# Mutating an antibody Fv against a bacterial cold-shock protein

The starting design is an antibody Fv whose loops sit across the strands and neighbouring loops of a bacterial cold-shock protein. All structures and binding outcomes here are computed rather than measured.

Target: MSKGTVKWFNNQKGYGFICDEEGNDLFVHYSGIVSEMEYKTLKEGAEVEYEVSEGDKGPQAVNVKAV

Starting design: VH: QVQLKESGPGLVAPSQSLSITCTVSGFSLTDAYIHWVRQPPGKGLEWLGIIDIEGGKKYDSALMSRLSISKDNSKSQVFLKMNSLQSTDTAMYYCASEQAEGGKVHVYWGQGTLVTVSA VL: DVLMTQTPLSLPVSLGDQASISCRSSQILQDSNGNIYLEWYLQKPGQSPKLLIYKVSTRASGVPDRFSGSGSGTDFTLKISGVEAEDLGVYYCFQMIQGSGTFGGGTQLEIK

This is the structural model for those sequences.
């Protein structure tokens, strides 16, 4: 739905940021990554599609998948 | 404003258990990672463990058999339990919140609570 | 476990000098994405620690640009250009490459 690029993702803690098309940083937690395979992680610089969900401290990316 | 406050027993006898409560305000525990760190008097920092936004936990490998971290999101409280205390567990105990916002990482610390293990 | 060795243990400097603090790890601190998650903390006397630098070289909010971090592999450095009196305290490096954290032993910055 929305598109962005992975800014960075900490594999050990399971969170990171996606840079949206406007240059804003959007939080992503591993639980919001769509992967039926072994690893819920994102590679820095990867292109992703995602949905925005409203959290307590603002929007975050959910249903994140690599494109 | 983000605040964390540790509350512990002060003085504890050897072989007993330690329970410390970290009460937070100004943020939700569903949006933060909470670390536990201790500092023996006059010594360096020692990391004890972490609880993530969904309740996943990791512990220092040397202490993991004696440690338990849990939280109650609705009460804004995080709990540290340590069993089988010895004098070497005397330390200032801190909780620290790791929060990610706006592409940046923030770490907020409590003031600490001193726990003394003495007969 | 990952051991973190800091040198020196004590670092006396004059105001305005450059200070350099070394941190070495017992293993490479790079994750599978190539990122290195090495942090620096300052604990001023009588205070809780404060984050200075994360991801090796990214300054935390409010940290002056006289603080800079660098390094790769197992060798990391914190530099303070133009040391000020408010920089007094103990500096710690910290790592979490395998999900469990380790602090270095600390470096006491002493201002003459």
């Amino acid at each position: 739905m929305s598109k962005g690029t992975v800014k960075w993702f900490n594999n050990q803690k399971g969170y990171g940021f996606i840079c949206d098309e406007e240059g804003n940083d959007l939080f992503v937690h591993y639980s919001g990554i769509v992967s039926e395979m072994e690893y819920k992680t994102l590679k820095e610089g990867a292109e992703v599609e995602y949905e925005v969900s409203e959290g307590d401290k603002g929007p975050q990316a959910v249903n994140v998948k690599a494109v | 404003q983000v605040q964390l406050k540790e509350s512990g027993p002060g003085l504890v006898a050897p072989s007993q258990s330690l329970s410390i409560t970290c009460t937070v305000s100004g943020f939700s525990l569903t949006d933060a990672y909470i670390h536990w760190v201790r500092q023996p008097p006059g010594k360096g920092l020692e990391w004890l463990g972490i609880i993530d936004i969904e309740g996943g936990k990791k512990y220092d490998s040397a202490l993991m058999s004696r440690l338990s971290i849990s939280k109650d999101n609705s009460k804004s409280q995080v709990f540290l339990k340590m069993n089988s205390l010895q004098s070497t567990d005397t330390a200032m105990y801190y909780c620290a919140s790791e929060q990610a916002e706006g592409g940046k990482v923030h770490v907020y610390w409590g003031q600490g609570t001193l726990v003394t293990v003495s007969a | 476990d990952v051991l973190m060795t800091q040198t020196p243990l004590s670092l006396p400097v004059s105001l305005g000098d450059q200070a350099s603090i070394s941190c070495r790890s017992s293993q490479i601190l790079q994750d599978s994405n190539g990122n290195i998650y090495l942090e620096w903390y300052l604990q001023k006397p009588g205070q809780s620690p404060k984050l200075l630098i994360y991801k090796v070289s990214t300054r935390a909010s409010g940290v002056p640009d006289r603080f800079s971090g660098s390094g790769s592999g197992t060798d990391f450095t914190l530099k303070i250009s133009g040391v000020e009196a408010e920089d007094l305290g103990v500096y710690y490096c910290f790592q979490m490459i395998q999900g469990s954290g380790t602090f270095g032993g600390g470096t006491q910055l002493e201002i003459k």

H: and L: mark the binder's heavy and light chains, each numbered sequentially, and unprefixed residues belong to the target. The heavy chain covers the aromatic strand residues Y15, F17, F27 and H29, while the light chain follows the stretch from W8 to K13. Both chains grip K13, through salt bridges from H:E98 and L:E39.

## 1. H:K104L and L:Y37F

The mutations under evaluation are H:K104L and L:Y37F, and the result is a far tighter predicted binder than the starting design. In CDR-L1, L:Y37 hydrogen-bonds to the F9 backbone and rests on N10. Phenylalanine gives up that bond but lies against W8, F9 and N10, plausibly a better use of this partly aromatic surface. H:L104, like the lysine, only grazes F17. This variant becomes the working design.

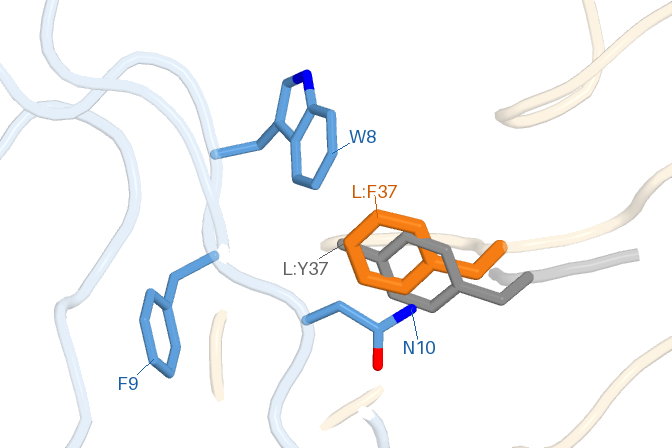
L:Y37F beside W8, F9 and N10, with the old side chain gray, the new one orange and target residues blue. In every panel, a dashed line is a polar contact in that particular model; the discussion ignores those that don't recur across predictions.

## 2. H:E101K and H:G103L

Following H:E101K and H:G103L, the complex shows greatly impaired predicted binding. Both CDR-H3 positions previously just skim the target. Now H:K101 lies against K57 and H:L103 against D25. Pairing like charges and pressing a hydrophobic group onto an acid could each be costly. Neither mutation is kept.

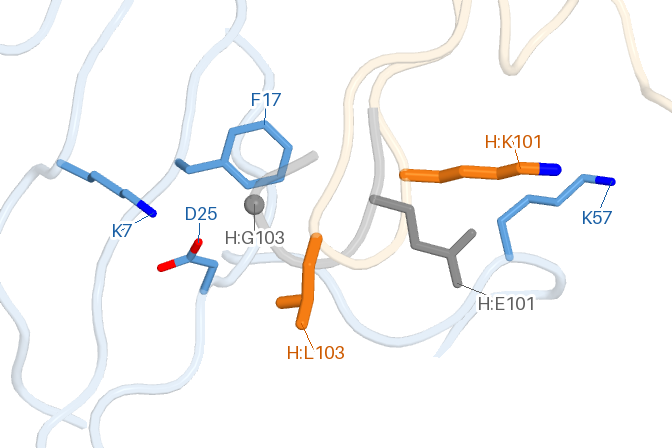
H:G103L and H:E101K with target K7, F17, D25 and K57.

## 3. H:Y33F and H:E101Y

With H:Y33F and H:E101Y in place, predicted binding rises. CDR-H1 residue H:33 loses its hydrogen bonds to H29 and the K13 backbone, and instead nestles among Y15, F27 and H29. H:Y101 leans on K57, where a ring can cover the lysine's hydrocarbon stem without adding positive charge. Either could help, and both are carried forward.

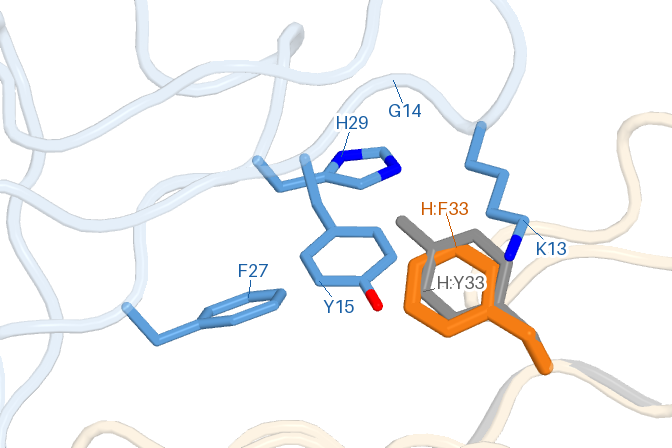
H:Y33F among target K13, Y15, F27 and H29.

## 4. H:A100W, H:L104W, L:I97E and L:G99T

The variant carrying H:A100W, H:L104W, L:I97E and L:G99T is predicted to perform far worse than the working design. H:A100 fits against Y15, F17 and F27. Tryptophan there loses F17, and H:F33 loses F27, suggesting crowding. H:W104 finds no stable partner. In CDR-L3, L:E97 retains the backbone hydrogen bond to Q12, but L:T99 loses the one glycine made. All are discarded.

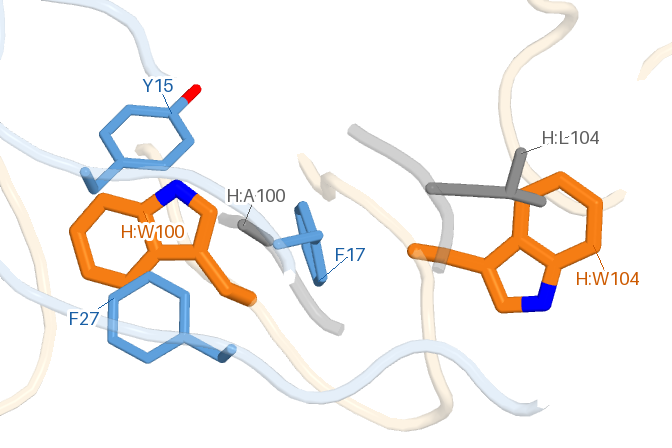
H:A100W and H:L104W with target Y15, F17 and F27.

## 5. H:F33N and H:E98Y

Introducing H:F33N and H:E98Y sharply decreases predicted affinity. The variant cannot be placed reliably on the target, so only the old contacts can guide us. Asparagine lacks the ring that met Y15, F27 and H29, and tyrosine cannot reproduce H:E98's salt bridge to K13. The working design stands.

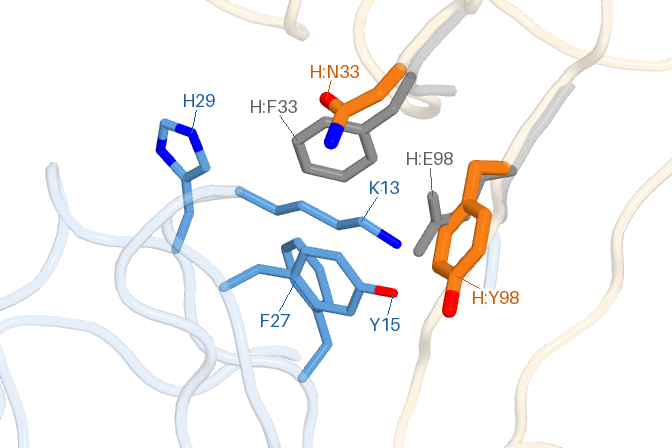
H:F33N and H:E98Y, laid onto the earlier design's pose, with target K13, Y15, F27 and H29.

## 6. H:G103L, L:N33D, L:F37M and L:K55R

Here H:G103L, L:N33D, L:F37M and L:K55R together give a much looser predicted binder. L:N33 hydrogen-bonds to N11, T41 and the L42 backbone and touches K43. Aspartate keeps only N11, perhaps because it lacks the amide's donor group. L:M37 loses F9, H:L103 again meets D25, and L:R55 stays on W8 as lysine did. None is retained.

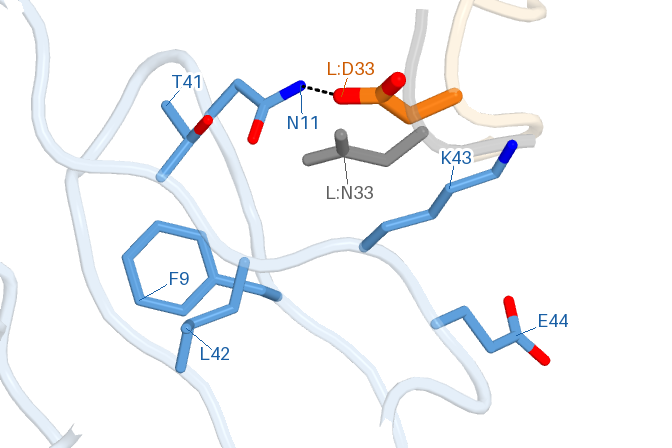
L:N33D with target N11, T41, L42 and K43.

## 7. L:F37Y and L:G99F

After L:F37Y and L:G99F, predicted binding is severely impaired. The restored tyrosine touches N10 and Q12 but leaves W8 and F9. L:F99 lies against Q12, yet the backbone hydrogen bonds from L:97 and L:99 to that residue disappear. The result fits a preference for phenylalanine at L:37, though the CDR-L3 disruption could also explain it. Both mutations are dropped.

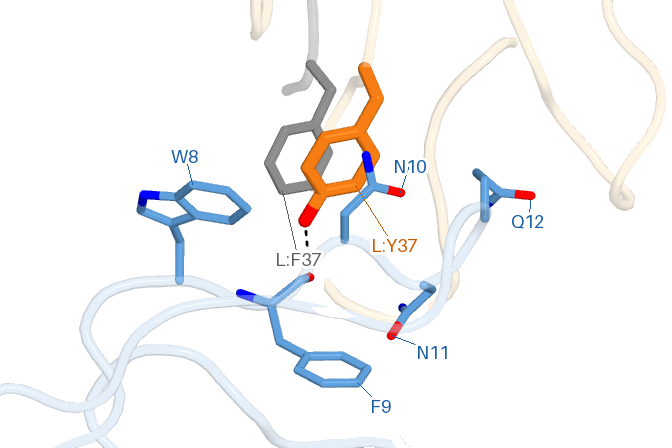
L:F37Y with target W8, F9, N10 and Q12.

## 8. H:A100W and L:Y54I

With H:A100W and L:Y54I, predicted binding falls steeply. This time tryptophan reaches F17 and F27 but loses Y15, and H:F33 again parts from F27. Framework position L:54 has no lasting target contact in either form. Crowding at H:100 is the likelier cause, although an indirect framework effect remains possible. The working design is unchanged.

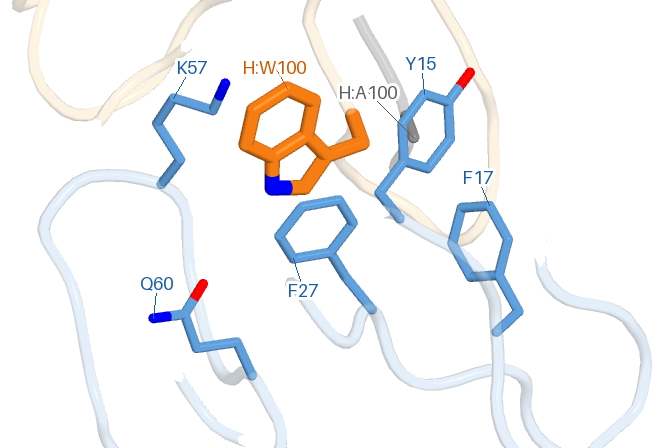
H:A100W with target Y15, F17, F27 and K57.

## 9. H:G103D and L:S32R

The H:G103D and L:S32R variant fares far worse than the working design in the prediction. Aspartate puts a negative charge against D25, where glycine barely reached, and probably repels it. L:S32 brushes N11 and K43, whereas arginine makes no stable contact. Neither goes forward.

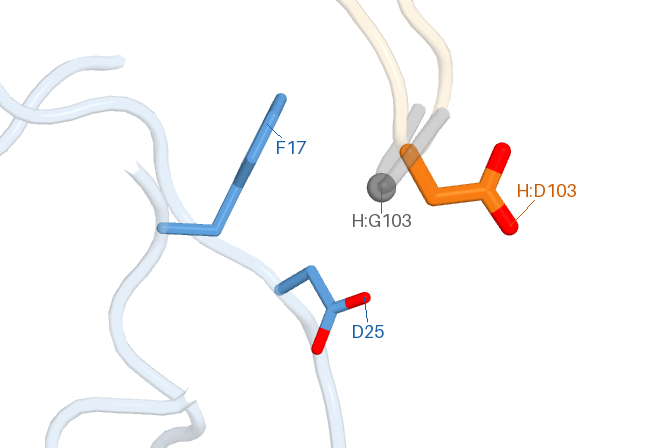
H:G103D near target F17 and D25.

## 10. H:D31K and H:E98L

Introducing H:D31K and H:E98L greatly lowers predicted affinity. No trustworthy binding pose emerges. Lysine would remove the like-charge pairing of H:D31 with D56, but leucine can form neither the K13 salt bridge nor the Y15 hydrogen bond. Alongside step 5, this suggests that H:E98 is an anchor. Both mutations are set aside.

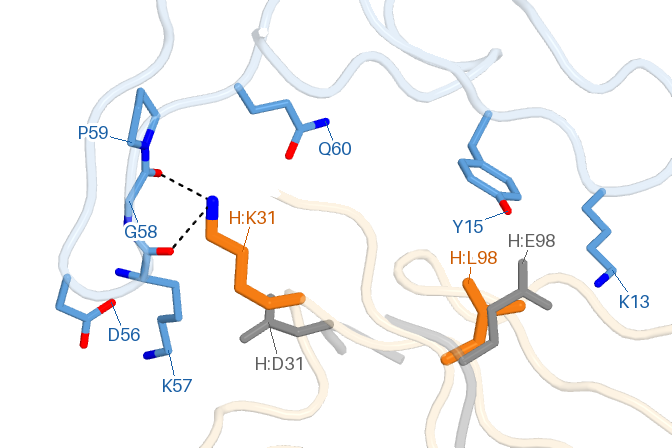
H:E98L and H:D31K with target K13, Y15, D56 and K57.

## 11. H:D31S, H:G102R, H:L104K and L:D31Q

The combination of H:D31S, H:G102R, H:L104K and L:D31Q yields a tighter predicted binder. Serine removes the negative charge near D56. L:D31 only skims F9 and N11, whereas the longer glutamine hydrogen-bonds to N10 and the N11 backbone. H:R102 newly brushes F17 and D25. H:104 returns to lysine and still just grazes F17, hinting that leucine mattered little in step 1. The whole set enters the working design.

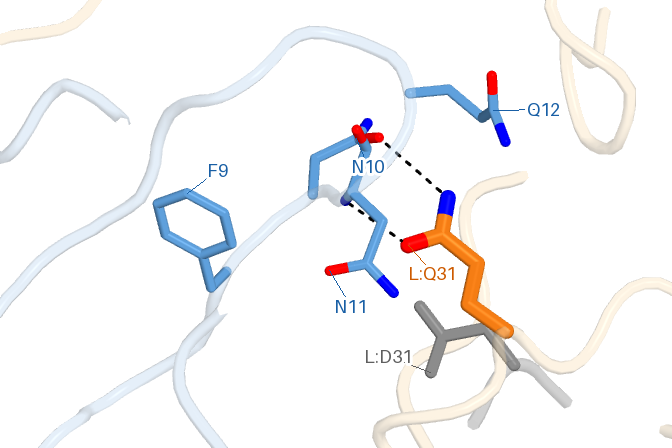
L:D31Q beside target F9, N10, N11 and Q12.

## 12. H:G103W and L:F37L

Following H:G103W and L:F37L, the complex shows much poorer predicted binding. The modelled placement is too uncertain to give new contacts. Tryptophan may not fit where glycine skirts K7, F17 and D25, and leucine removes the ring lying on W8, F9 and N10. Neither is adopted.

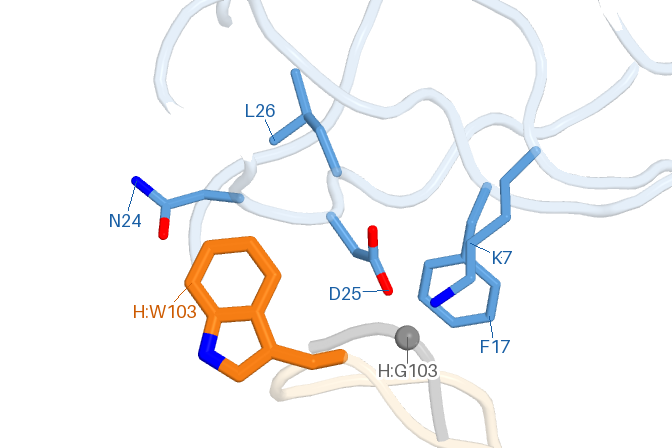
H:G103W with target K7, F17 and D25.

## 13. H:Y101E and L:M96Q

With H:Y101E and L:M96Q in place, predicted binding falls. Glutamate loses tyrosine's contact with K57 and forms no salt bridge despite its opposite charge. L:Q96 swaps methionine's packing on K13 for a hydrogen bond, while H:F33 slips off F27 and H29. The new bond apparently does not repay the lost packing, and the working design stays.

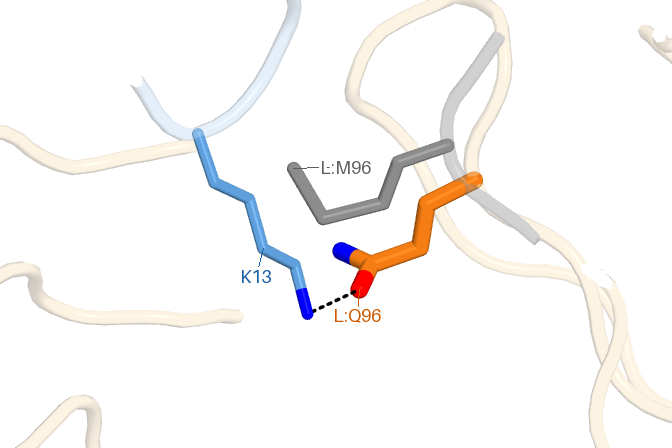
L:M96Q beside target K13.

## 14. H:E54L and L:N35G

The H:E54L and L:N35G variant is predicted to outperform the working design. In CDR-H2, leucine stays against H29 but gives up glutamate's hydrogen bond to S31. Glycine sheds L:N35's contacts with W8, F9 and E44. Meanwhile, L:Q31 trades its N10 bond for one to the F9 backbone, and L:N33 gains a backbone-to-backbone bond with E44. Glycine may let CDR-L1 settle closer, though the contacts do not clearly explain the gain. Both mutations are kept.

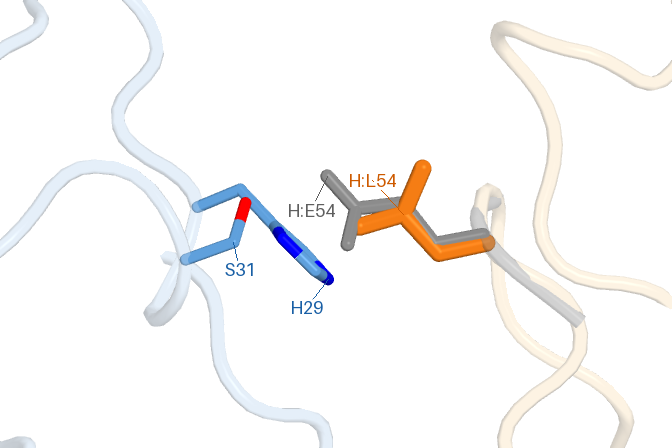
H:E54L with target H29 and S31.

## 15. L:Q98E and L:G99Q

Introducing L:Q98E and L:G99Q leaves predicted affinity about the same. L:98 still only brushes Q12, and L:Q99 preserves the backbone hydrogen bond to it. Since threonine and phenylalanine lost that bond, keeping it may matter more than keeping glycine. The working design is retained.

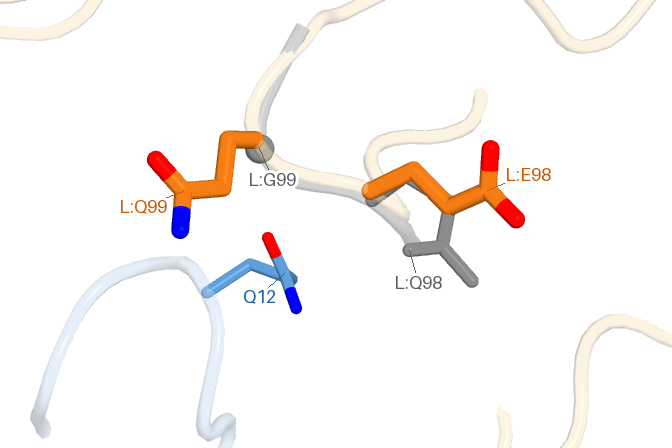
L:G99Q and L:Q98E near target Q12.

## What this target wants from a binder

The best design comes from step 14 and is predicted to bind far better than the start, with a confidently modelled interface. It carries H:D31S, H:Y33F, H:E54L, H:E101Y, H:G102R, L:D31Q, L:N35G and L:Y37F.

Final design: VH: QVQLKESGPGLVAPSQSLSITCTVSGFSLTSAFIHWVRQPPGKGLEWLGIIDILGGKKYDSALMSRLSISKDNSKSQVFLKMNSLQSTDTAMYYCASEQAYRGKVHVYWGQGTLVTVSA VL: DVLMTQTPLSLPVSLGDQASISCRSSQILQQSNGGIFLEWYLQKPGQSPKLLIYKVSTRASGVPDRFSGSGSGTDFTLKISGVEAEDLGVYYCFQMIQGSGTFGGGTQLEIK

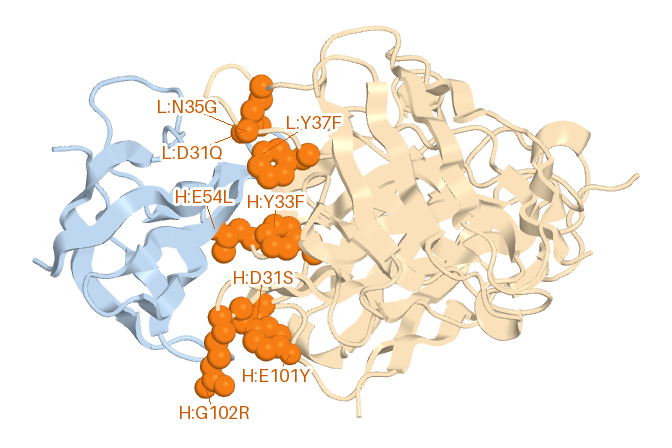
The whole final complex, with the target pale blue, the binder pale orange and side chains that differ from the start as orange spheres.

Every step changes several residues, so preferences at single positions remain inferences. The predictions favor phenylalanine at H:33 against Y15, F27 and H29, phenylalanine at L:37 against W8, F9 and N10, and tyrosine at H:101 on K57. They favor holding K13 with the acids H:E98 and L:E39, alongside nonpolar L:M96. The polar loops appear best served by amides at L:31 and L:33, and by CDR-L3 backbone bonds to Q12.

The predictions also favor keeping H:A100 and H:G103 small. They argue against removing the acid at H:98, placing negative charge beside D25 or D56, and putting side chains at L:99 that break its bond to Q12.